A histidine in a surface loop marked this site on a GAF domain-containing protein from Agarivorans. Around it lay a largely hydrophobic patch of leucine, methionine, alanine and phenylalanine, along with several acidic side chains.

The target sequence was: MDLQNWLKTAAQSFDMQLGIISRIQDNRYEVLAAYSSLDLVKAGDEFPVDMTYCADVVSKAQIMAYHQVGAMTEMCLHPCYQAMHLESYIGTPLLVDDCIVGTLNFSSLEPRKQGFSEQDREKIQQLAAEYLNFSNSQVD

The starting design, a 78-residue minibinder, was: QKVYNTYEELREAMEEYVDALREVARRLGGRASPPLLAVIRDIGNYAEGDTLESYPATFLNVLVRVLSYFLERYRAEL

Predicted structure:
């Protein structure tokens, strides 16, 4: 698997501008791999988790999907939205030995007019499983 | 040091982009959409406020690229 091309294809399949594989430890969010049609982020970039939408993915241990953050009463106050206007987001936890070690997520500066379906949630779960399978085979 | 020079250049670029977005909104007048006005309000507050210094350098780099995207997007409405 070419991880960069895999991530690009995955982001394009969601019609989204940004795809990230993150490593998260405590409040440290590290970009392990990124596809960005706008060159927003790159591998090695670091952020406080609390300044990302992934904070909720980690704390709730579930898929989070926001199709239009500007229309949400509380999420529109989030630093990601206030500073960067990331309007749409879907993210899933990456689990190793029942511990969240990071996220796979996709986002865009544009709202997702059609929303996120159950099939979209199944798709990101499938993609996370593919990444974890690849990652485990490289670490062996 | 490149990182420090990049920070100052990014800060100046952010201010210029926000000013350019304000000019786009002024030229559109009553045609200026609520999303454009929200971008100017939200990002302008961060770009011109004292809170900018509390952001990681990597976050500022993202912010400048986001502003460039919005400037191009809304100039197309003129």
């Amino acid at each position: 698997m070419d991880l960069q091309n895999w991530l690009k294809t995955a982001a394009q399949s969601f019609d989204m501008q940004l795809g990230i594989i993150s490593r998260i430890q405590d409040n440290r969010y590290e970009v392990l791999a990124a596809y960005s049609s706008l060159d927003l982020v790159k591998a090695g970039d670091e952020f406080p988790v609390d300044m990302t939408y992934c904070a909720d993915v980690v704390s709730k241990a579930q898929i989070m999907a926001y199709h239009q953050v500007g229309a949400m009463t509380e999420m529109c106050l989030h630093p990601c939205y206030q500073a960067m206007h990331l309007e749409s987001y879907i993210g899933t936890p990456l689990l190793v030995d029942d511990c969240i070690v990071g996220t796979l997520n996709f986002s865009s500066l544009e709202p997702r007019k059609q929303g996120f379906s159950e099939q979209d949630r199944e798709k990101i779960q499938q993609l996370a499983a593919e990444y974890l399978n690849f990652s485990n085979s490289q670490v062996d | 040091q490149k990182v420090y020079n990049t920070y100052e250049e990014l800060r100046e670029a952010m201010e210029e982009y926000v000013d350019a977005l304000r000019e786009v909104a002024r030229r559109l007048g009553g045609r200026a959409s609520p999303p454009l006005l929200a971008v100017i309000r939200d990002i302008g507050n961060y770009a011109e406020g004292d809170t900018l210094e509390s952001y990681p350098a990597t976050f500022l780099n993202v912010l400048v690229r986001v502003l460039s995207y919005f400037l191009e997007r809304y100039r197309a409405e003129l």

All structures and effects described here came from computational prediction, and none was measured.

The binder's second helix met the target's Gln82, Ala83 and that histidine, His85. Its third helix ran from target Phe47 across Leu40 and Met84 to Leu109 and Glu110. Each candidate was made from, and compared with, the best design so far, called the reference. At first this was the starting design.

Under R65K, predicted affinity for the target held steady. Arg65, in the binder's third helix, had hydrogen-bonded to the backbone of target Asp39 and rested against Leu40. Lysine, also long, flexible and positive, did the same and leaned on Asp39 as well. The mutation was not kept.

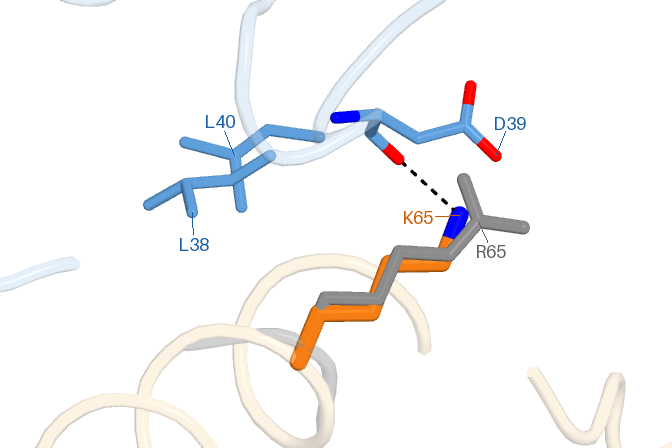
R65K is shown beside target Leu38, Asp39 and Leu40, with the old side chain gray, the new one orange and target residues blue. Throughout, dashed lines are the polar contacts of just the one model drawn; only those that persist from model to model count as bonds in the text.

After Y69R, the modelled affinity was lower, and the reference stood. Tyr69 in the third helix had lain against target Leu38 and Leu109 while hydrogen-bonding to Glu110. The candidate could not be placed reliably, so it is only an inference that arginine made a poor substitute for a ring against the leucines.

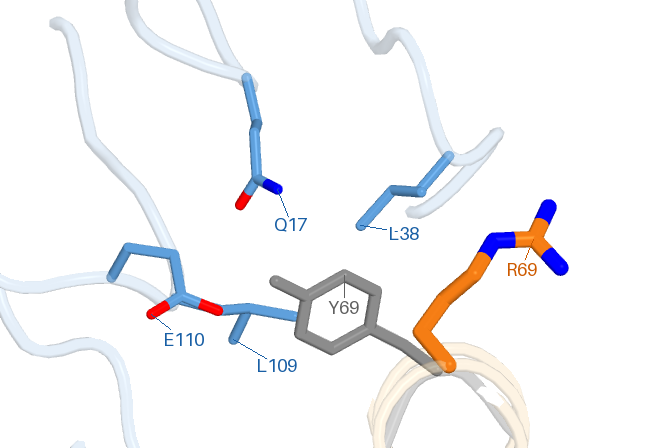
Y69R is overlaid on the earlier design's pose, with target Gln17, Leu38, Leu109 and Glu110.

Next came F59S, with predicted affinity maintained. The binder's Phe59, early in the third helix, had nestled among target Phe47, Met51, Ala83 and Met84. Serine made no lasting contact, and binder Tyr46, Tyr55 and Pro56 lost some packing, although Tyr69 gained some against target Glu110. The contacts did not explain why so much loss cost so little. Phenylalanine stayed in the reference.

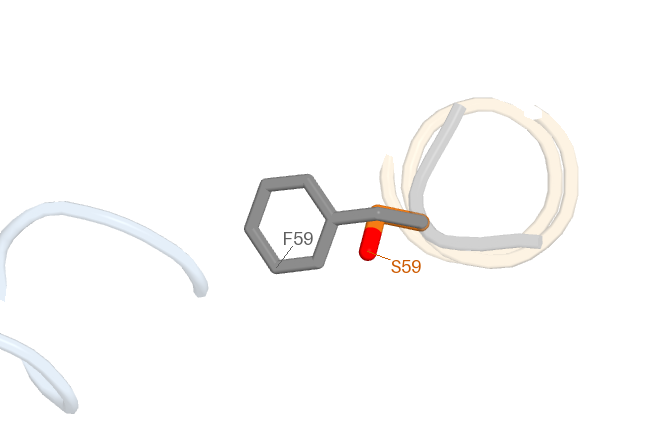
F59S is shown with the old binder laid onto the new pose.

The binder carrying F70N fell far short of the reference in predicted binding. Phe70 in the third helix had pressed against target His85 and Leu109. No dependable pose emerged for the candidate, but a small polar amide probably could not cover that surface as the ring had.

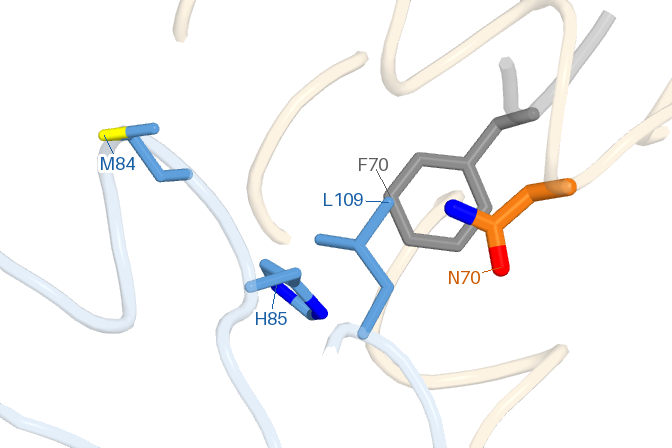
F70N is shown with target Met84, His85 and Leu109.

What R73M did was sharply reduce predicted binding. Arg73, late in the third helix, had lain against target Glu110 and formed a salt bridge with it. Methionine offered length without charge, which suggested that the charge mattered, though the candidate's placement was too uncertain to confirm this.

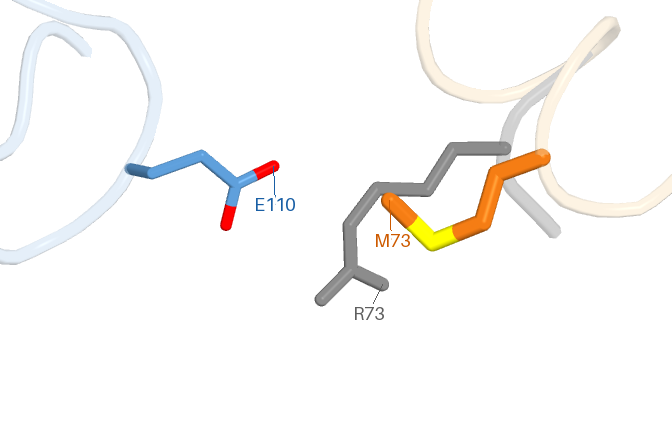
R73M is overlaid on the earlier design's pose beside target Glu110.

As for the A38R candidate, it was predicted to bind about as well as the reference. Ala38 in the second helix had only grazed target His85, and arginine merely brushed Tyr81 and His85, as might be expected at the rim of an interface. Binder Val62 picked up target Val41, while binder Asp42 lost its packing against His85. Alanine was retained.

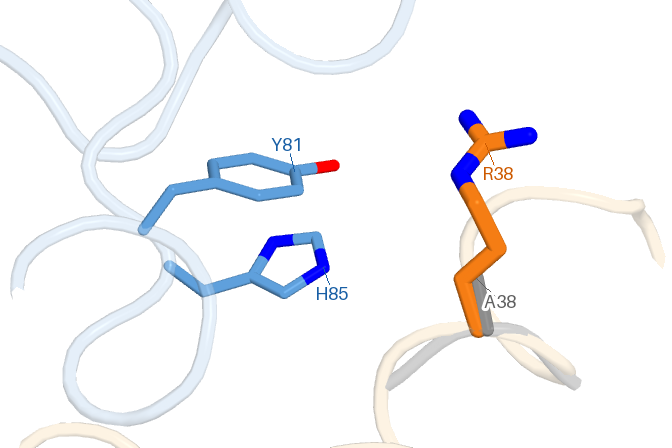
A38R is shown near target Tyr81 and His85.

Under R65Y, computed affinity went down. The candidate had no trustworthy pose, so its contacts were unknown. Plausibly, a stiff ring could not reach the backbone of target Asp39 while lying along Leu40, as both arginine and lysine had.

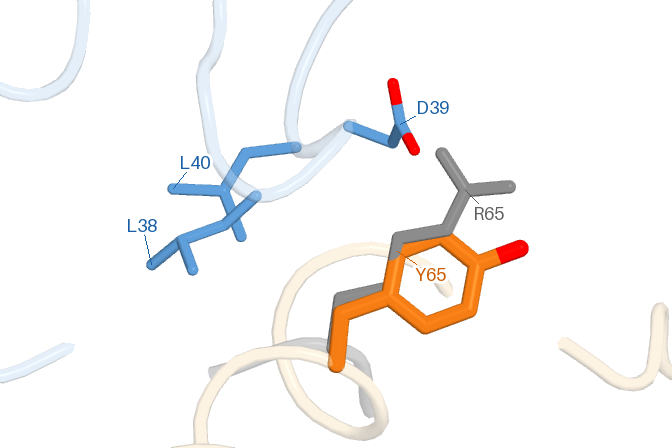
R65Y is shown with target Leu38, Asp39 and Leu40.

After R65W, the expected affinity was lower, and again the pose was unresolved. With lysine tolerated and both aromatics disfavored, the target loop at Asp39 and Leu40 seemed to prefer a flexible, positive partner. The starting design remained the reference.

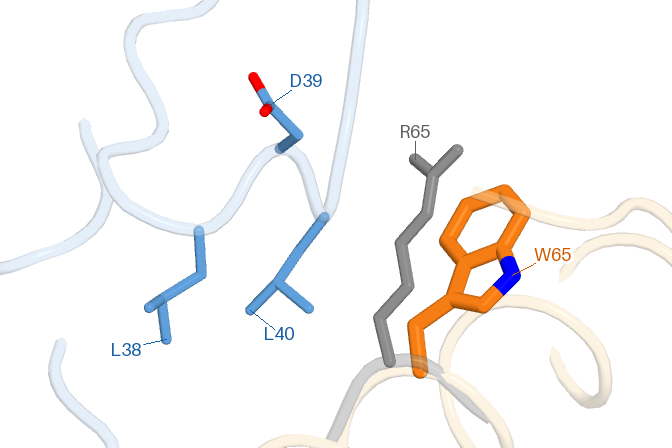
R65W is shown with target Leu38, Asp39 and Leu40.

Next came P35R, with predicted affinity greatly improved. Pro35 in the second helix had made no stable contact with the target. Arginine hydrogen-bonded to the backbones of target His85 and Leu109 and to the His85 side chain, lay against Glu87, and formed salt bridges with Glu87 and Glu110. Its reach and charge apparently suited this acidic corner, outweighing the packing lost between binder Phe70 and target Leu109. This candidate became the reference.

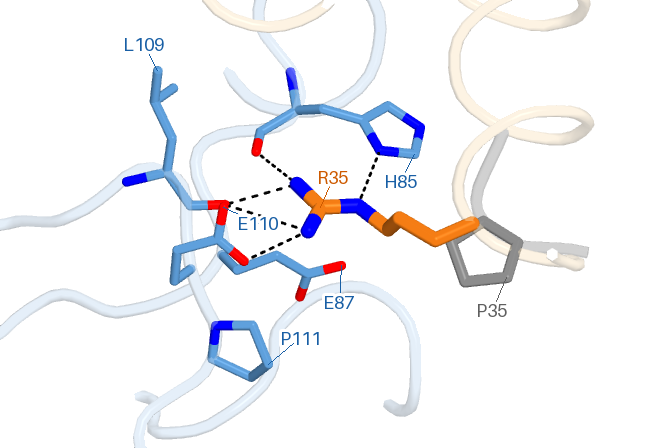
P35R is shown with target His85, Glu87, Leu109, Glu110 and Pro111.

The binder carrying P56R/F59N underperformed the reference in modelled binding. In the loop before the third helix, position 56 traded packing against target Pro48 for a salt bridge with Glu46. Binder Asn59 touched target Phe47 but gave up Met51, Ala83 and Met84, and binder Thr58 lost its hydrogen bond to the Glu46 backbone. The new charge pair evidently did not compensate, but neither mutation could be blamed alone, especially as serine had been tolerated at 59.

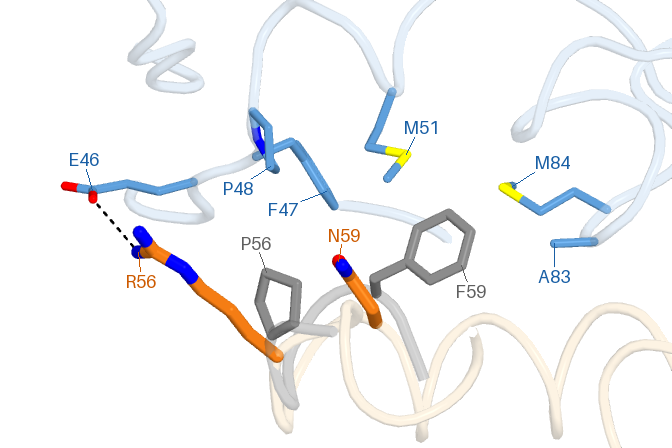
P56R/F59N is shown with target Glu46, Phe47, Pro48, Met51, Ala83 and Met84.

The effect of R73E was to reduce predicted binding. It replaced the salt bridge to target Glu110 with two negative charges close together. Farther away, the binder's Pro56, Phe59 and Arg65 lost contacts with the target's Pro48, Phe47 and Asp39, respectively. Together with R73M, this pointed to a need for positive charge at 73.

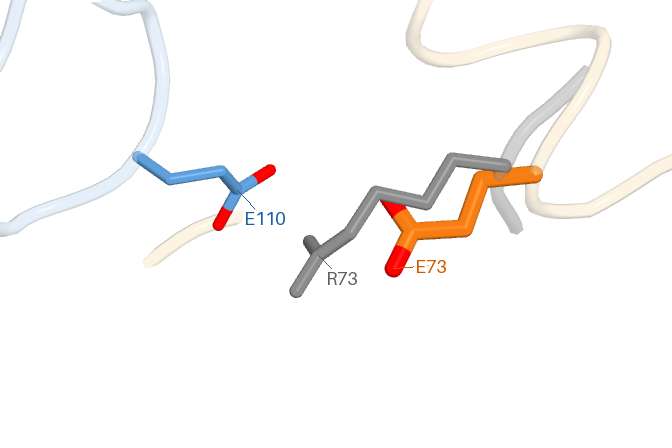
R73E is shown beside target Glu110.

As for R35V/V62I, it was predicted to bind far worse. Binder Val35 only skimmed target Glu87, with none of arginine's hydrogen bonds or salt bridges. In the third helix, Ile62 kept valine's contacts with target Leu40, Phe47 and Met84 and added Val41. Binder Val66 lost Met84, while Phe70 regained target Leu109. The missing arginine was the likelier cause, but the mutations were not tested separately.

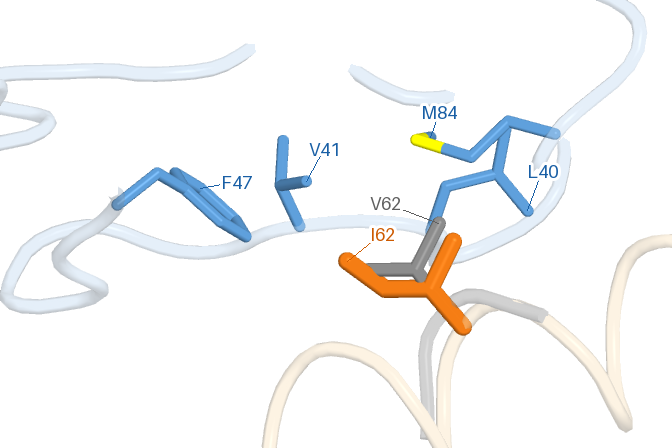
V62I is shown among target Leu40, Val41, Phe47 and Met84.

Under R35G/Y69N, computed affinity dropped steeply. The pair removed both the arginine that bonded around target His85 and the tyrosine that covered target Leu38 and Leu109. Glycine can also loosen a helix. Without a reliable pose or the single mutants, the loss could not be apportioned.

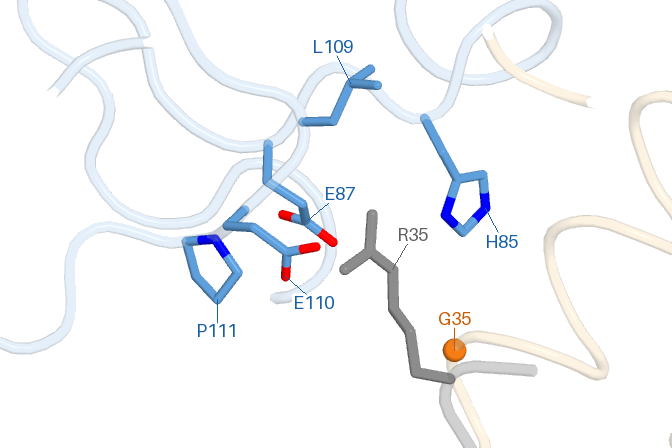
R35G is overlaid on the earlier design's pose, with target His85, Glu87, Leu109, Glu110 and Pro111.

After L63S, the predicted affinity was much higher. Leu63 in the third helix had rested on target Ala83 and Met84, whereas serine hydrogen-bonded to the Ala83 backbone. Binder Tyr55 and Phe59 now reached target Pro79, and binder Pro56 reached Met51, although Arg65 lost its bond to target Asp39. The smaller side chain may have let the surfaces settle closer while satisfying a backbone group. L63S joined P35R in the reference.

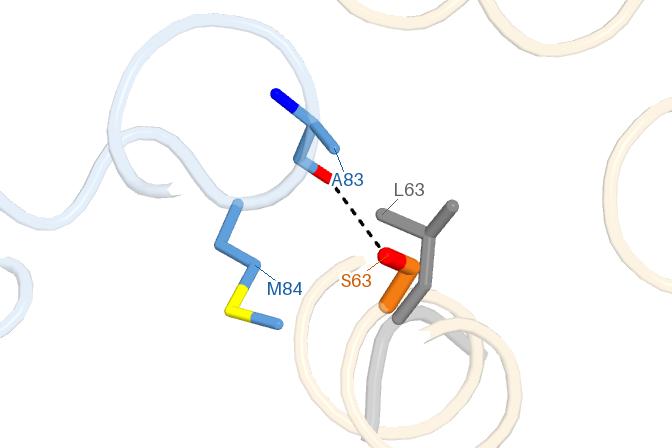
L63S is shown with target Ala83 and Met84.

Next came I43H/V66W, with predicted affinity greatly worsened. In the second helix, His43 kept isoleucine's contact with target Ala83 and bonded to its backbone, but lost Met84. In the third, Trp66 kept valine's contacts with target Leu40, Met84 and Leu109, adding Leu86 and a bond to the Leu40 backbone. Among other shifts, binder Arg35 lost a hydrogen bond to target His85, and binder Asp42 lost its packing there. Extra bulk may have disturbed the fit, but the contacts did not clearly explain so large a decline.

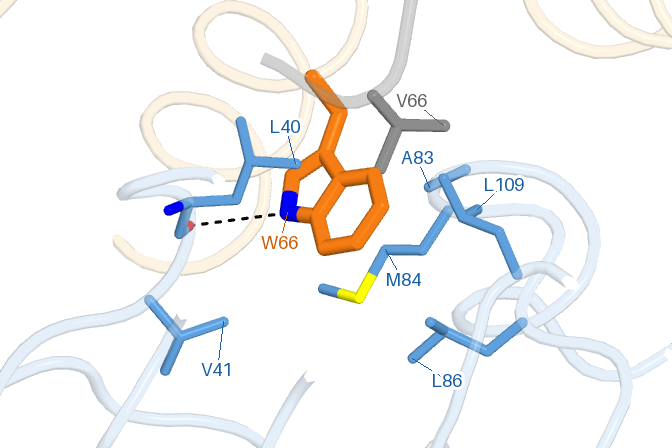
V66W is shown with target Leu40, Val41, Ala83, Met84, Leu86 and Leu109.

The binder carrying F59M/R73K outperformed the reference in predicted binding and replaced it. Met59 kept the ring's contacts with target Phe47, Met51, Pro79 and Met84, though not Ala83, and Lys73 preserved the salt bridge to target Glu110. Among other changes, binder Asp42 gained a hydrogen bond to target Gln82, and binder Arg35 settled against His85 but lost its bridge to Glu110. Both mutations conserved the side chain's broad character, and neither could be credited alone.

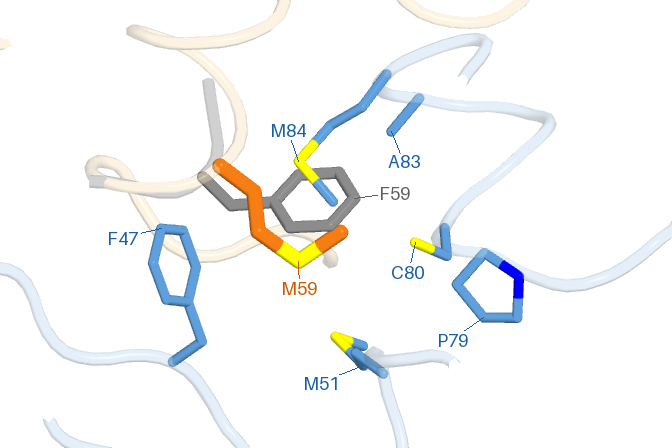
F59M is shown with target Phe47, Met51, Pro79, Cys80, Ala83 and Met84.

What A38L/T58W did was greatly reduce expected binding. Binder Leu38, like alanine, hardly reached target His85. At the start of the third helix, Trp58 kept contact with target Phe47 and added Pro48, but forfeited threonine's hydrogen bond to the Glu46 backbone. Binder Pro56 lost Pro48, and binder Asp42 lost target Gln82. Despite some new contacts elsewhere, the tryptophan may have crowded the interface, though its effect was not isolated.

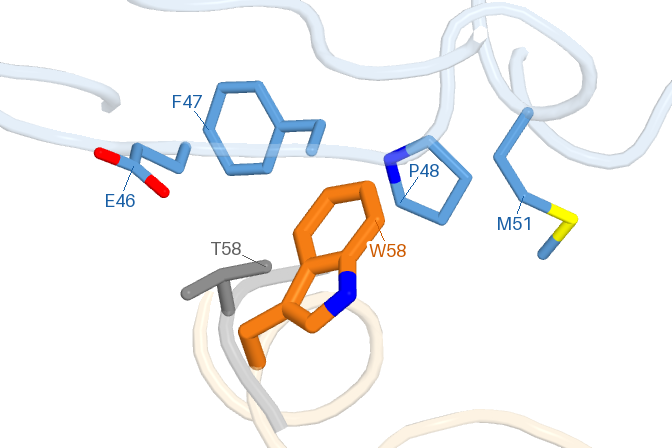
T58W is shown with target Glu46, Phe47, Pro48 and Met51.

The best design overall carried P35R/F59M/L63S/R73K. It had a confidently modelled interface and was predicted to bind far better than the start.

Its sequence was: QKVYNTYEELREAMEEYVDALREVARRLGGRASPRLLAVIRDIGNYAEGDTLESYPATMLNVSVRVLSYFLEKYRAEL

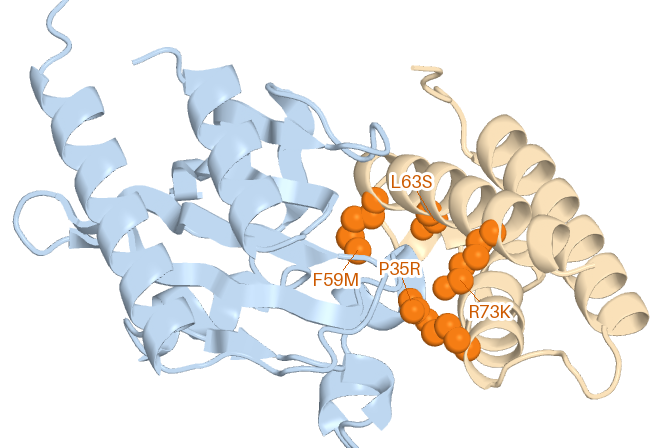
The whole final complex is shown with the target pale blue, the binder pale orange and the side chains that differ from the start as orange spheres.

Against this target, the predictions favored positive charge facing the acidic residues: arginine at binder position 35, reaching target Glu87 and the His85 and Leu109 backbones, and lysine or arginine at 73 for target Glu110. They favored aromatic rings at 69 and 70 against target Leu109, and a flexible, positive side chain at 65 beside target Leu40. Over the hydrophobic center, the best design used methionine at the fairly tolerant position 59 and compact valines at 62 and 66. Small hydroxyl side chains, serine at 63 and threonine at 58, bonded to the target's backbone, while binder Asp42 engaged target Gln82 and His85.

The predictions disfavored removing or reversing the charge at 73, placing aromatics at 65, and replacing the rings at 69 or 70 with the polar residues tried. Paired mutations that removed Arg35 or put tryptophan at 58 or 66 also fared badly. Overall, they favored matched charges and backbone hydrogen bonds around a modestly sized hydrophobic core over added bulk.